The target was a DUF982 domain-containing protein from an unclassified Mesorhizobium, with the sequence: MRSKRFRKPVVVQPGRIDRDRVVASVFDAADVLLHEWPRPHSPMRRRALEACLAVLRDQKPPRIARQAFVTAAKDARILLRDPG

The binder was a nanobody (VHH) of 126 residues, starting from: QVQLVESGGALVQPGGSLRLSCAASGFTDDKSYFKWYRQAPGKEREWVAAINSDGDYTTYEDSVKGRFTISRDDARNTVYLQMNSLKPEDTAVYYCAATVLVWTDPWTGERLDVHWGQGTQVTVSS

In silico complex, binder last:
Amino acid sequence: MRSKRFRKPVVVQPGRIDRDRVVASVFDAADVLLHEWPRPHSPMRRRALEACLAVLRDQKPPRIARQAFVTAAKDARILLRDPG
Amino acid sequence: QVQLVESGGALVQPGGSLRLSCAASGFTDDKSYFKWYRQAPGKEREWVAAINSDGDYTTYEDSVKGRFTISRDDARNTVYLQMNSLKPEDTAVYYCAATVLVWTDPWTGERLDVHWGQGTQVTVSS
Repeated sequence: MRSKRFRKPVVVQPGRIDRDRVVASVFDAADVLLHEWPRPHSPMRRRALEACLAVLRDQKPPRIARQAFVTAAKDARILLRDPG
Repeated sequence: QVQLVESGGALVQPGGSLRLSCAASGFTDDKSYFKWYRQAPGKEREWVAAINSDGDYTTYEDSVKGRFTISRDDARNTVYLQMNSLKPEDTAVYYCAATVLVWTDPWTGERLDVHWGQGTQVTVSS
């Protein structure tokens, strides 16, 4: 149950098919970055994955991965909602 | 009570233009994000366009990219779909959808509630 959750979830549309994803944890963010990212060679994707890894290693708080994920999602043009 | 009312559907000739409107009311504190869908006779409903909750980012299905533009006017609580260079394959009922993120407690989690309009018919025919 301790899943490295975000205070507020993010909503993205990662594929071309209409499949909105609620990203509520570092695990959700990593899953989308690894398996559903529309630009797999993006530097922002790599930075977001590195931030997720740092959080999973207990080196950084979850908000660091959240911010990197939001930045990458904006760059990939998939961000639908970020309540902050 | 969330309500969405589409309007602006019409019969137009190929190459013509049309602007659809989606009047939204009844939203609570959360900003929603909006999408347009369409459904041609005998086909599954398909996604056409999306605009995020802040209104600063839009995305489109490949077949309409460059021809259709989604926009929003938050002061009027209205979402628009400007359709240019219309083709017969654009013939469909067009639906506006508003998605609200429902934040519950940590045990129940989050869900997306989608609210639909009634649809407006667009027919592109010579």

The site on the target combined nonpolar residues, including Val11 and Val22 in strands and Pro9 and Leu80 in loops, with the acidic Asp18 and Asp20 and several loop arginines. The nanobody met it with its framework and all three complementarity-determining regions (CDRs). Residues are numbered sequentially along each chain, not by an antibody scheme. All structures and binding effects described here were computed rather than measured.

## Candidate 1: K35A

With K35A, predicted binding weakened greatly relative to the starting design. Lys35 in the binder's CDR1 had formed salt bridges with target Asp18 and Asp20 and a hydrogen bond to Gln13. The alanine variant could not be placed reliably on the target, which suggested that this acidic patch needed a positive partner.

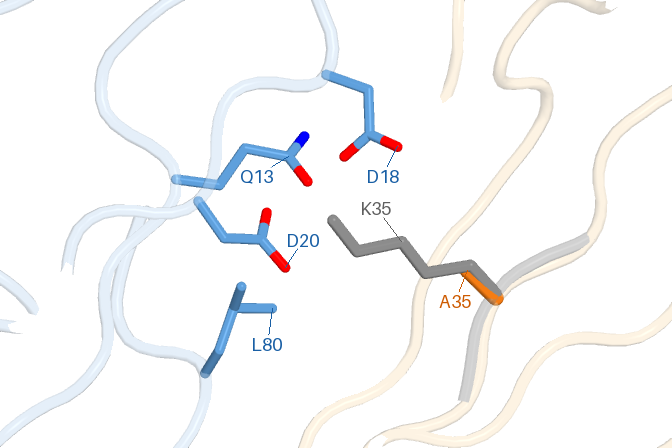
K35A laid onto the earlier design's pose, with the old side chain in gray, the new one in orange and target Gln13, Asp18, Asp20 and Leu80 in blue. Throughout, dashed lines are the polar contacts of just the one model drawn; the discussion ignores those that don't recur across predictions.

## Candidate 2: Y33N

The Y33N variant was predicted to bind the target far worse. Binder Tyr33, in CDR1, had rested against target Val11, Asp20 and Leu80 while hydrogen bonding to Asp20. No dependable pose emerged for asparagine, which can form hydrogen bonds but probably lacked the ring's reach and nonpolar surface.

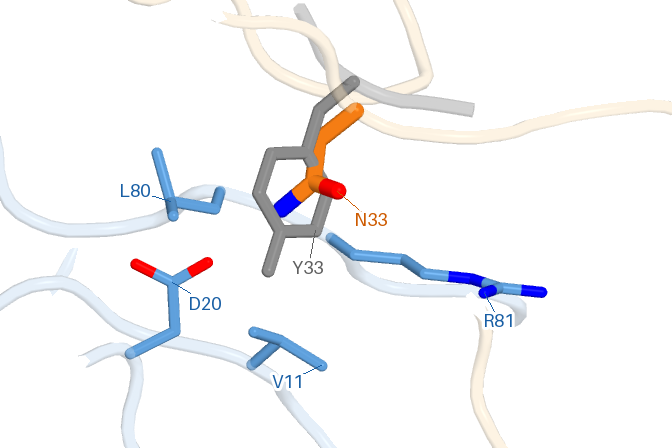
Y33N with target Val11, Asp20, Leu80 and Arg81.

## Candidate 3: N52L

If tested, N52L was expected to come out behind the starting design. Asn52 in the binder's CDR2 had lain against target Leu80. Although leucine might seem a natural partner for that residue, the variant's placement was uncertain, and the contacts did not explain the loss.

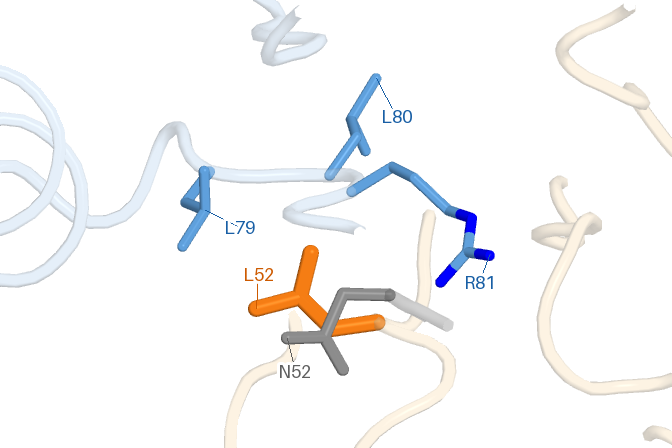
N52L beside target Leu79, Leu80 and Arg81.

## Candidate 4: S53Y

S53Y left predicted binding essentially unchanged and was not kept. Like serine, tyrosine at this CDR2 position made a backbone-to-backbone hydrogen bond with target Leu80 and touched Arg81. It also reached target Asp82, while binder Lys35 lost its hydrogen bond to target Gln13. The added contact brought no net benefit.

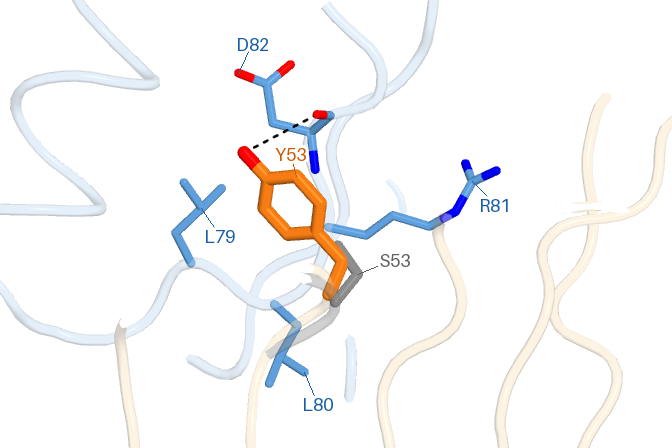
S53Y with target Leu79, Leu80, Arg81 and Asp82.

## Candidate 5: K35S+L112N

The K35S+L112N variant was computed to bind far worse than the starting design. It removed both the binder's Lys35 charge and the CDR3 leucine that had covered target Val11, Asp20 and Val22, and it yielded no trustworthy pose. Given the K35A result, losing the lysine may have been enough, so the cost of L112N remained unknown.

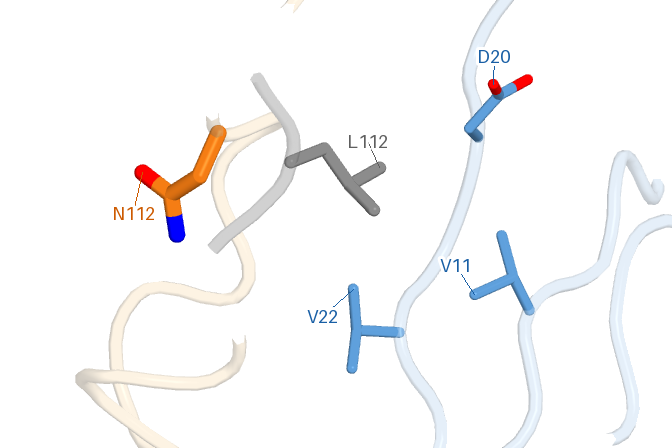
L112N laid onto the earlier design's pose, with target Val11, Asp20 and Val22.

## Candidate 6: E110G

In a test, E110G was expected to come out far ahead of the starting design, and it became the best design so far. Binder Glu110, in CDR3, had formed a salt bridge with target Arg5 and leaned on Pro9, whereas glycine only grazed Val22.

Elsewhere, binder Trp103 gained contact with target Lys8, binder Leu101 exchanged target Val22 for Pro83, and binder Tyr57 gained a hydrogen bond to the target's Leu79 backbone. Binder Lys35 lost its bond to target Gln13. Glycine's flexibility may have let CDR3 settle more favorably, outweighing the lost salt bridge.

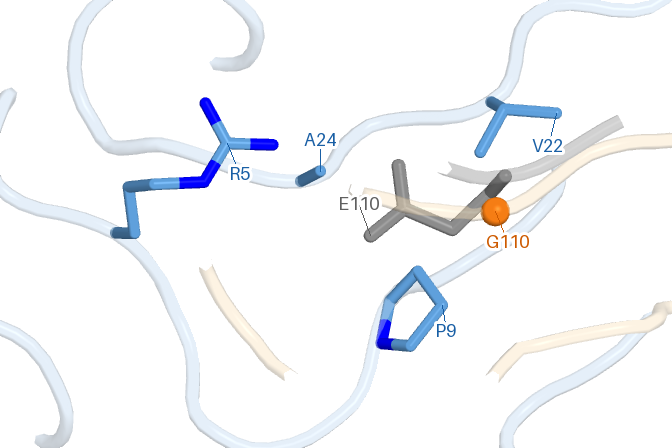
E110G with target Arg5, Pro9, Val22 and Ala24.

## Candidate 7: K31R+N52Y

With K31R+N52Y, predicted binding fell sharply relative to the best design so far. Binder Lys31, in CDR1, had engaged target Arg81 through packing and a backbone hydrogen bond, and binder Asn52 had touched target Leu80. The variant had no reliable pose. Crowding at position 52 would agree with the N52L result, but neither edit was isolated.

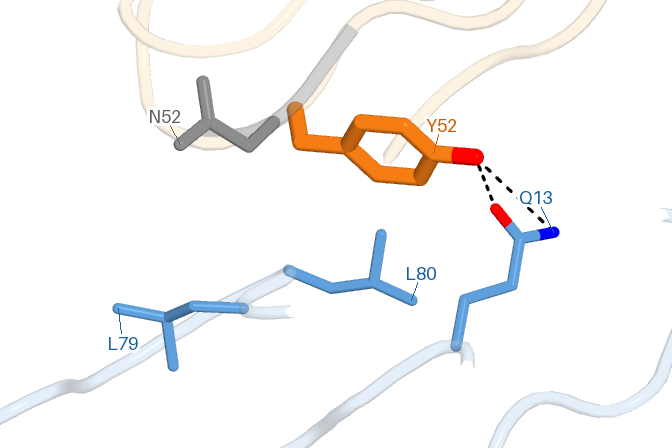
N52Y near target Gln13, Leu79 and Leu80.

## Candidate 8: S53T

The S53T variant was predicted to bind worse than the best design so far. Threonine preserved serine's hydrogen bonds to the target's Leu80 backbone and its contact with Arg81. However, the contacts that E110G had brought with target Lys8, Leu79 and Pro83 gave way to others with Arg7, Gln13 and Ala24. The branched side chain may have shifted how the binder sat.

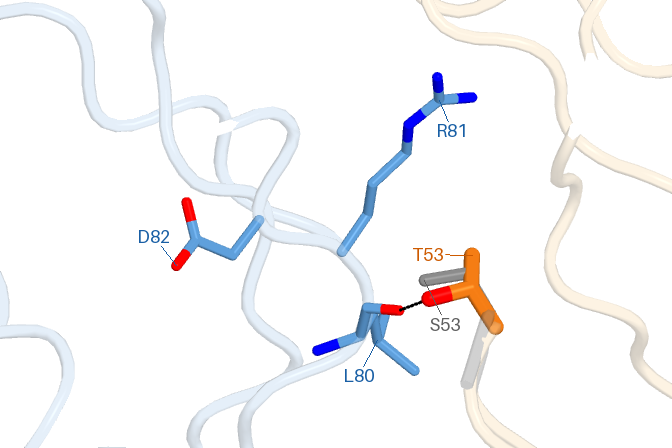
S53T beside target Leu80, Arg81 and Asp82.

## Candidate 9: S53K

If tested, S53K was expected to fall far behind the best design so far. Serine had held the target's Leu80 backbone next to Arg81, whereas the lysine variant could not be positioned with confidence. Since bulky tyrosine had been tolerated in the starting design, repulsion from target Arg81 was a likelier cause than size alone.

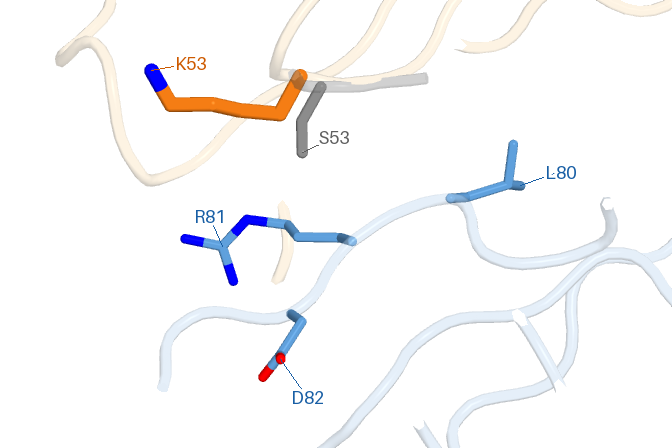
S53K beside target Leu80, Arg81 and Asp82.

## Candidate 10: L101F

L101F greatly weakened modelled binding relative to the best design so far. Leu101 in the binder's CDR3 had nestled among target Pro9, Val11, Arg81 and Pro83. Phenylalanine gave no convincing pose, perhaps because its larger, rigid ring did not fit the space that leucine filled.

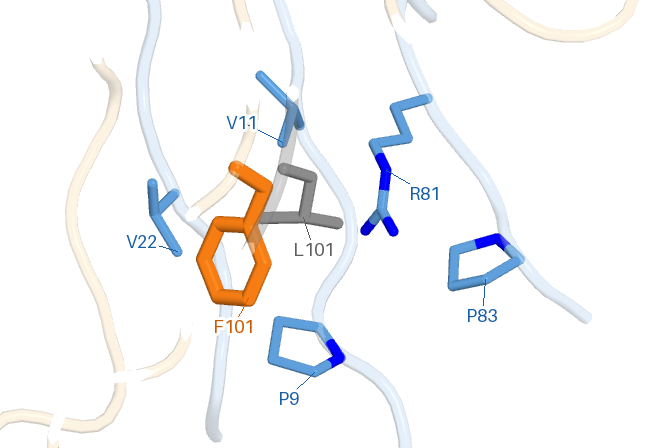
L101F among target Pro9, Val11, Val22, Arg81 and Pro83.

## Candidate 11: Y57K

The Y57K variant was predicted to bind less well than the best design so far. Binder Tyr57, in CDR2, had lain along target Arg77, Ile78 and Leu79, hydrogen bonding to the backbone there. Lysine still touched Arg77 and Ile78 but lost Leu79 and the hydrogen bonds. Its positive charge beside an arginine may have added to the cost.

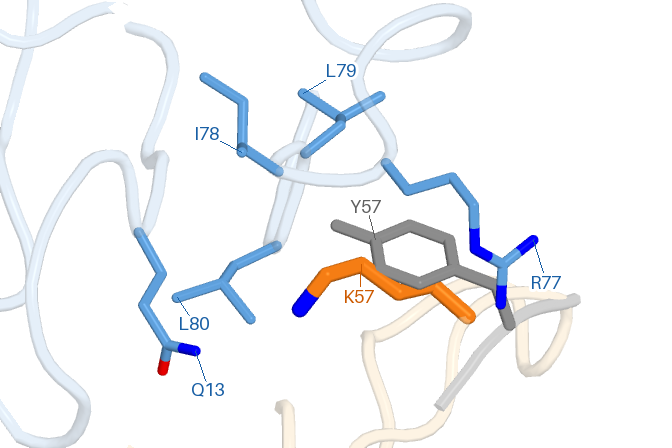
Y57K with target Gln13, Arg77, Ile78, Leu79 and Leu80.

## Candidate 12: W107G

W107G was expected to come out ahead in a test, and it joined E110G in the best design so far. The CDR3 tryptophan had only brushed target Arg5, and glycine made similarly faint contact with Arg5, Phe6 and Arg7. Nearby, binder Asp105 gained a salt bridge with target Arg7 and binder Trp103 reached target Pro83, although binder Pro106 lost a backbone hydrogen bond to target Arg5. Removing a bulky, little-used side chain plausibly let its neighbors engage.

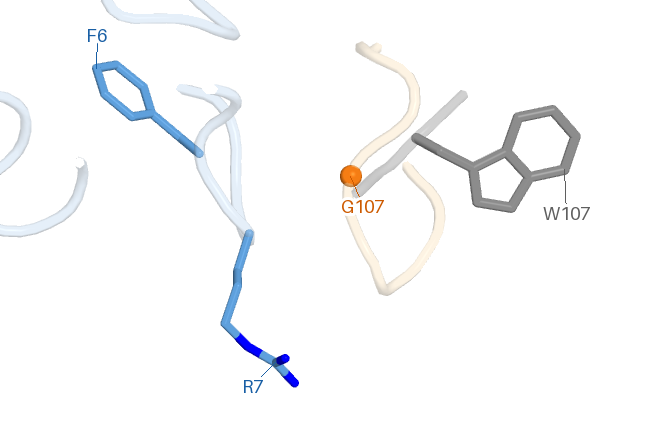
W107G, with the old binder laid onto the new pose, near target Phe6 and Arg7.

## Candidate 13: D29F+T99Y

With D29F+T99Y, predicted binding improved relative to the best design so far, and both edits were carried forward. Binder position 29, in CDR1, made no lasting target contact before or after. In CDR3, Tyr99 lightly touched target Asp18 and Asp20, where threonine had made no steady contact. Binder Tyr57 gained a hydrogen bond to the target's Arg77 backbone and stopped packing against Leu79. These small changes neither explained the gain clearly nor assigned it to one edit.

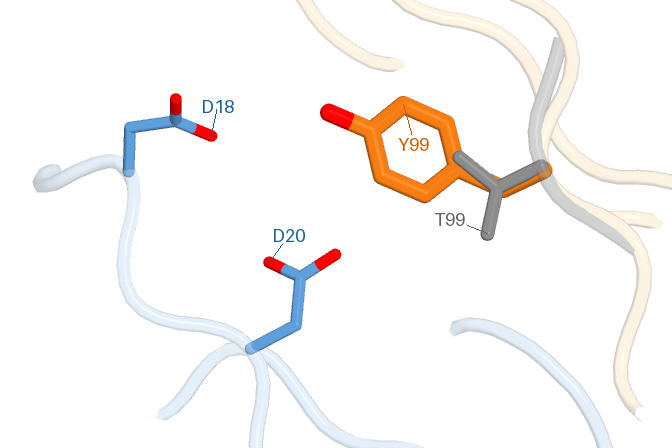
T99Y near target Asp18 and Asp20.

## Candidate 14: K31G

The K31G variant was computed to bind about as well as the best design so far and was not retained. Glycine lost the lysine's packing against target Arg81 but kept the backbone hydrogen bond, suggesting that the side chain at this CDR1 position contributed little.

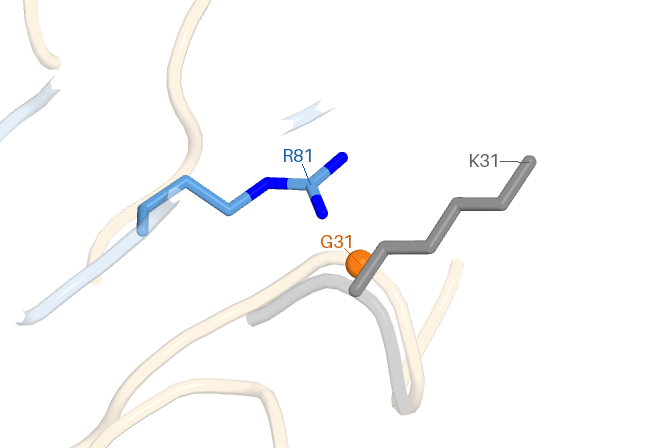
K31G beside target Arg81.

## Candidate 15: S53D+P106S

If tested, S53D+P106S was expected to come out level with the best design so far, and neither edit was kept. Binder Asp53 retained the backbone pairing with target Leu80, adding a salt bridge to Arg81 and a hydrogen bond to the Asp82 backbone. In CDR3, Ser106 grazed target Arg5, where proline had made no stable contact, and binder Asp105 lost its salt bridge with target Arg7. Gains and losses may have cancelled.

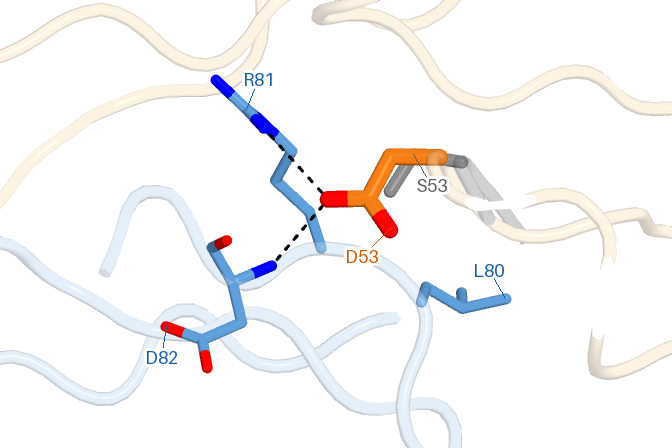
S53D with target Leu80, Arg81 and Asp82.

## Candidate 16: T104Q

T104Q left predicted binding about unchanged relative to the best design so far and was not adopted. Both side chains at this CDR3 position scarcely reached target Arg7, consistent with a peripheral role.

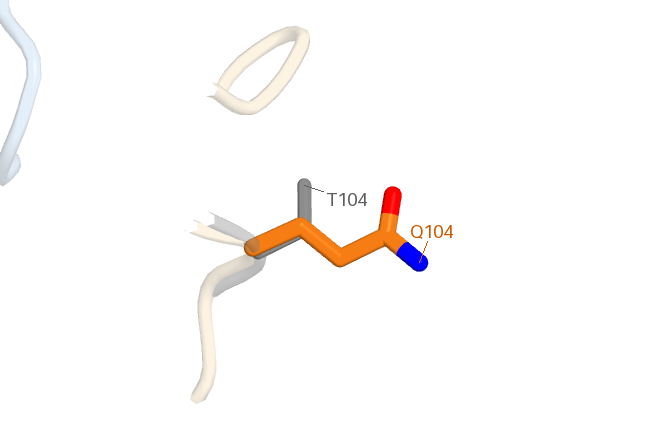
T104Q, with no target residue close enough to be drawn.

## The best design and what the target favored

The best design overall carried D29F+T99Y+W107G+E110G. It had a confidently modelled interface and was predicted to bind far better than the starting design. Its sequence was: QVQLVESGGALVQPGGSLRLSCAASGFTFDKSYFKWYRQAPGKEREWVAAINSDGDYTTYEDSVKGRFTISRDDARNTVYLQMNSLKPEDTAVYYCAAYVLVWTDPGTGGRLDVHWGQGTQVTVSS

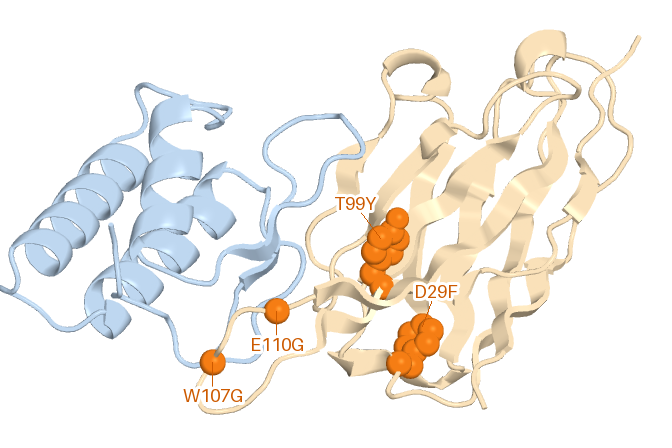
The whole final complex, with the target in pale blue, the binder in pale orange and side chains that differ from the start as orange spheres.

The predictions favored a binder with a positive Lys35 facing target Asp18 and Asp20, an aromatic, hydrogen-bonding Tyr33 across target Val11, Asp20 and Leu80, and an aliphatic Leu101 against target Pro9, Val11 and Pro83. In CDR2, they favored compact, polar Asn52 and Ser53, together with Tyr57, along the target backbone from Arg77 to Leu80. Binder Leu112 covered the target's valines, and binder Asp62 and Asp105 paired with target Arg16 and Arg7, respectively, although none of these was varied alone.

Glycine was preferred at binder positions 107 and 110, probably because it let CDR3 adapt, and Phe29 and Tyr99 were supported only as a pair. The predictions argued against removing the binder's charge at 35 or its tyrosines at 33 and 57, enlarging 52 or 101, and placing threonine or lysine at 53.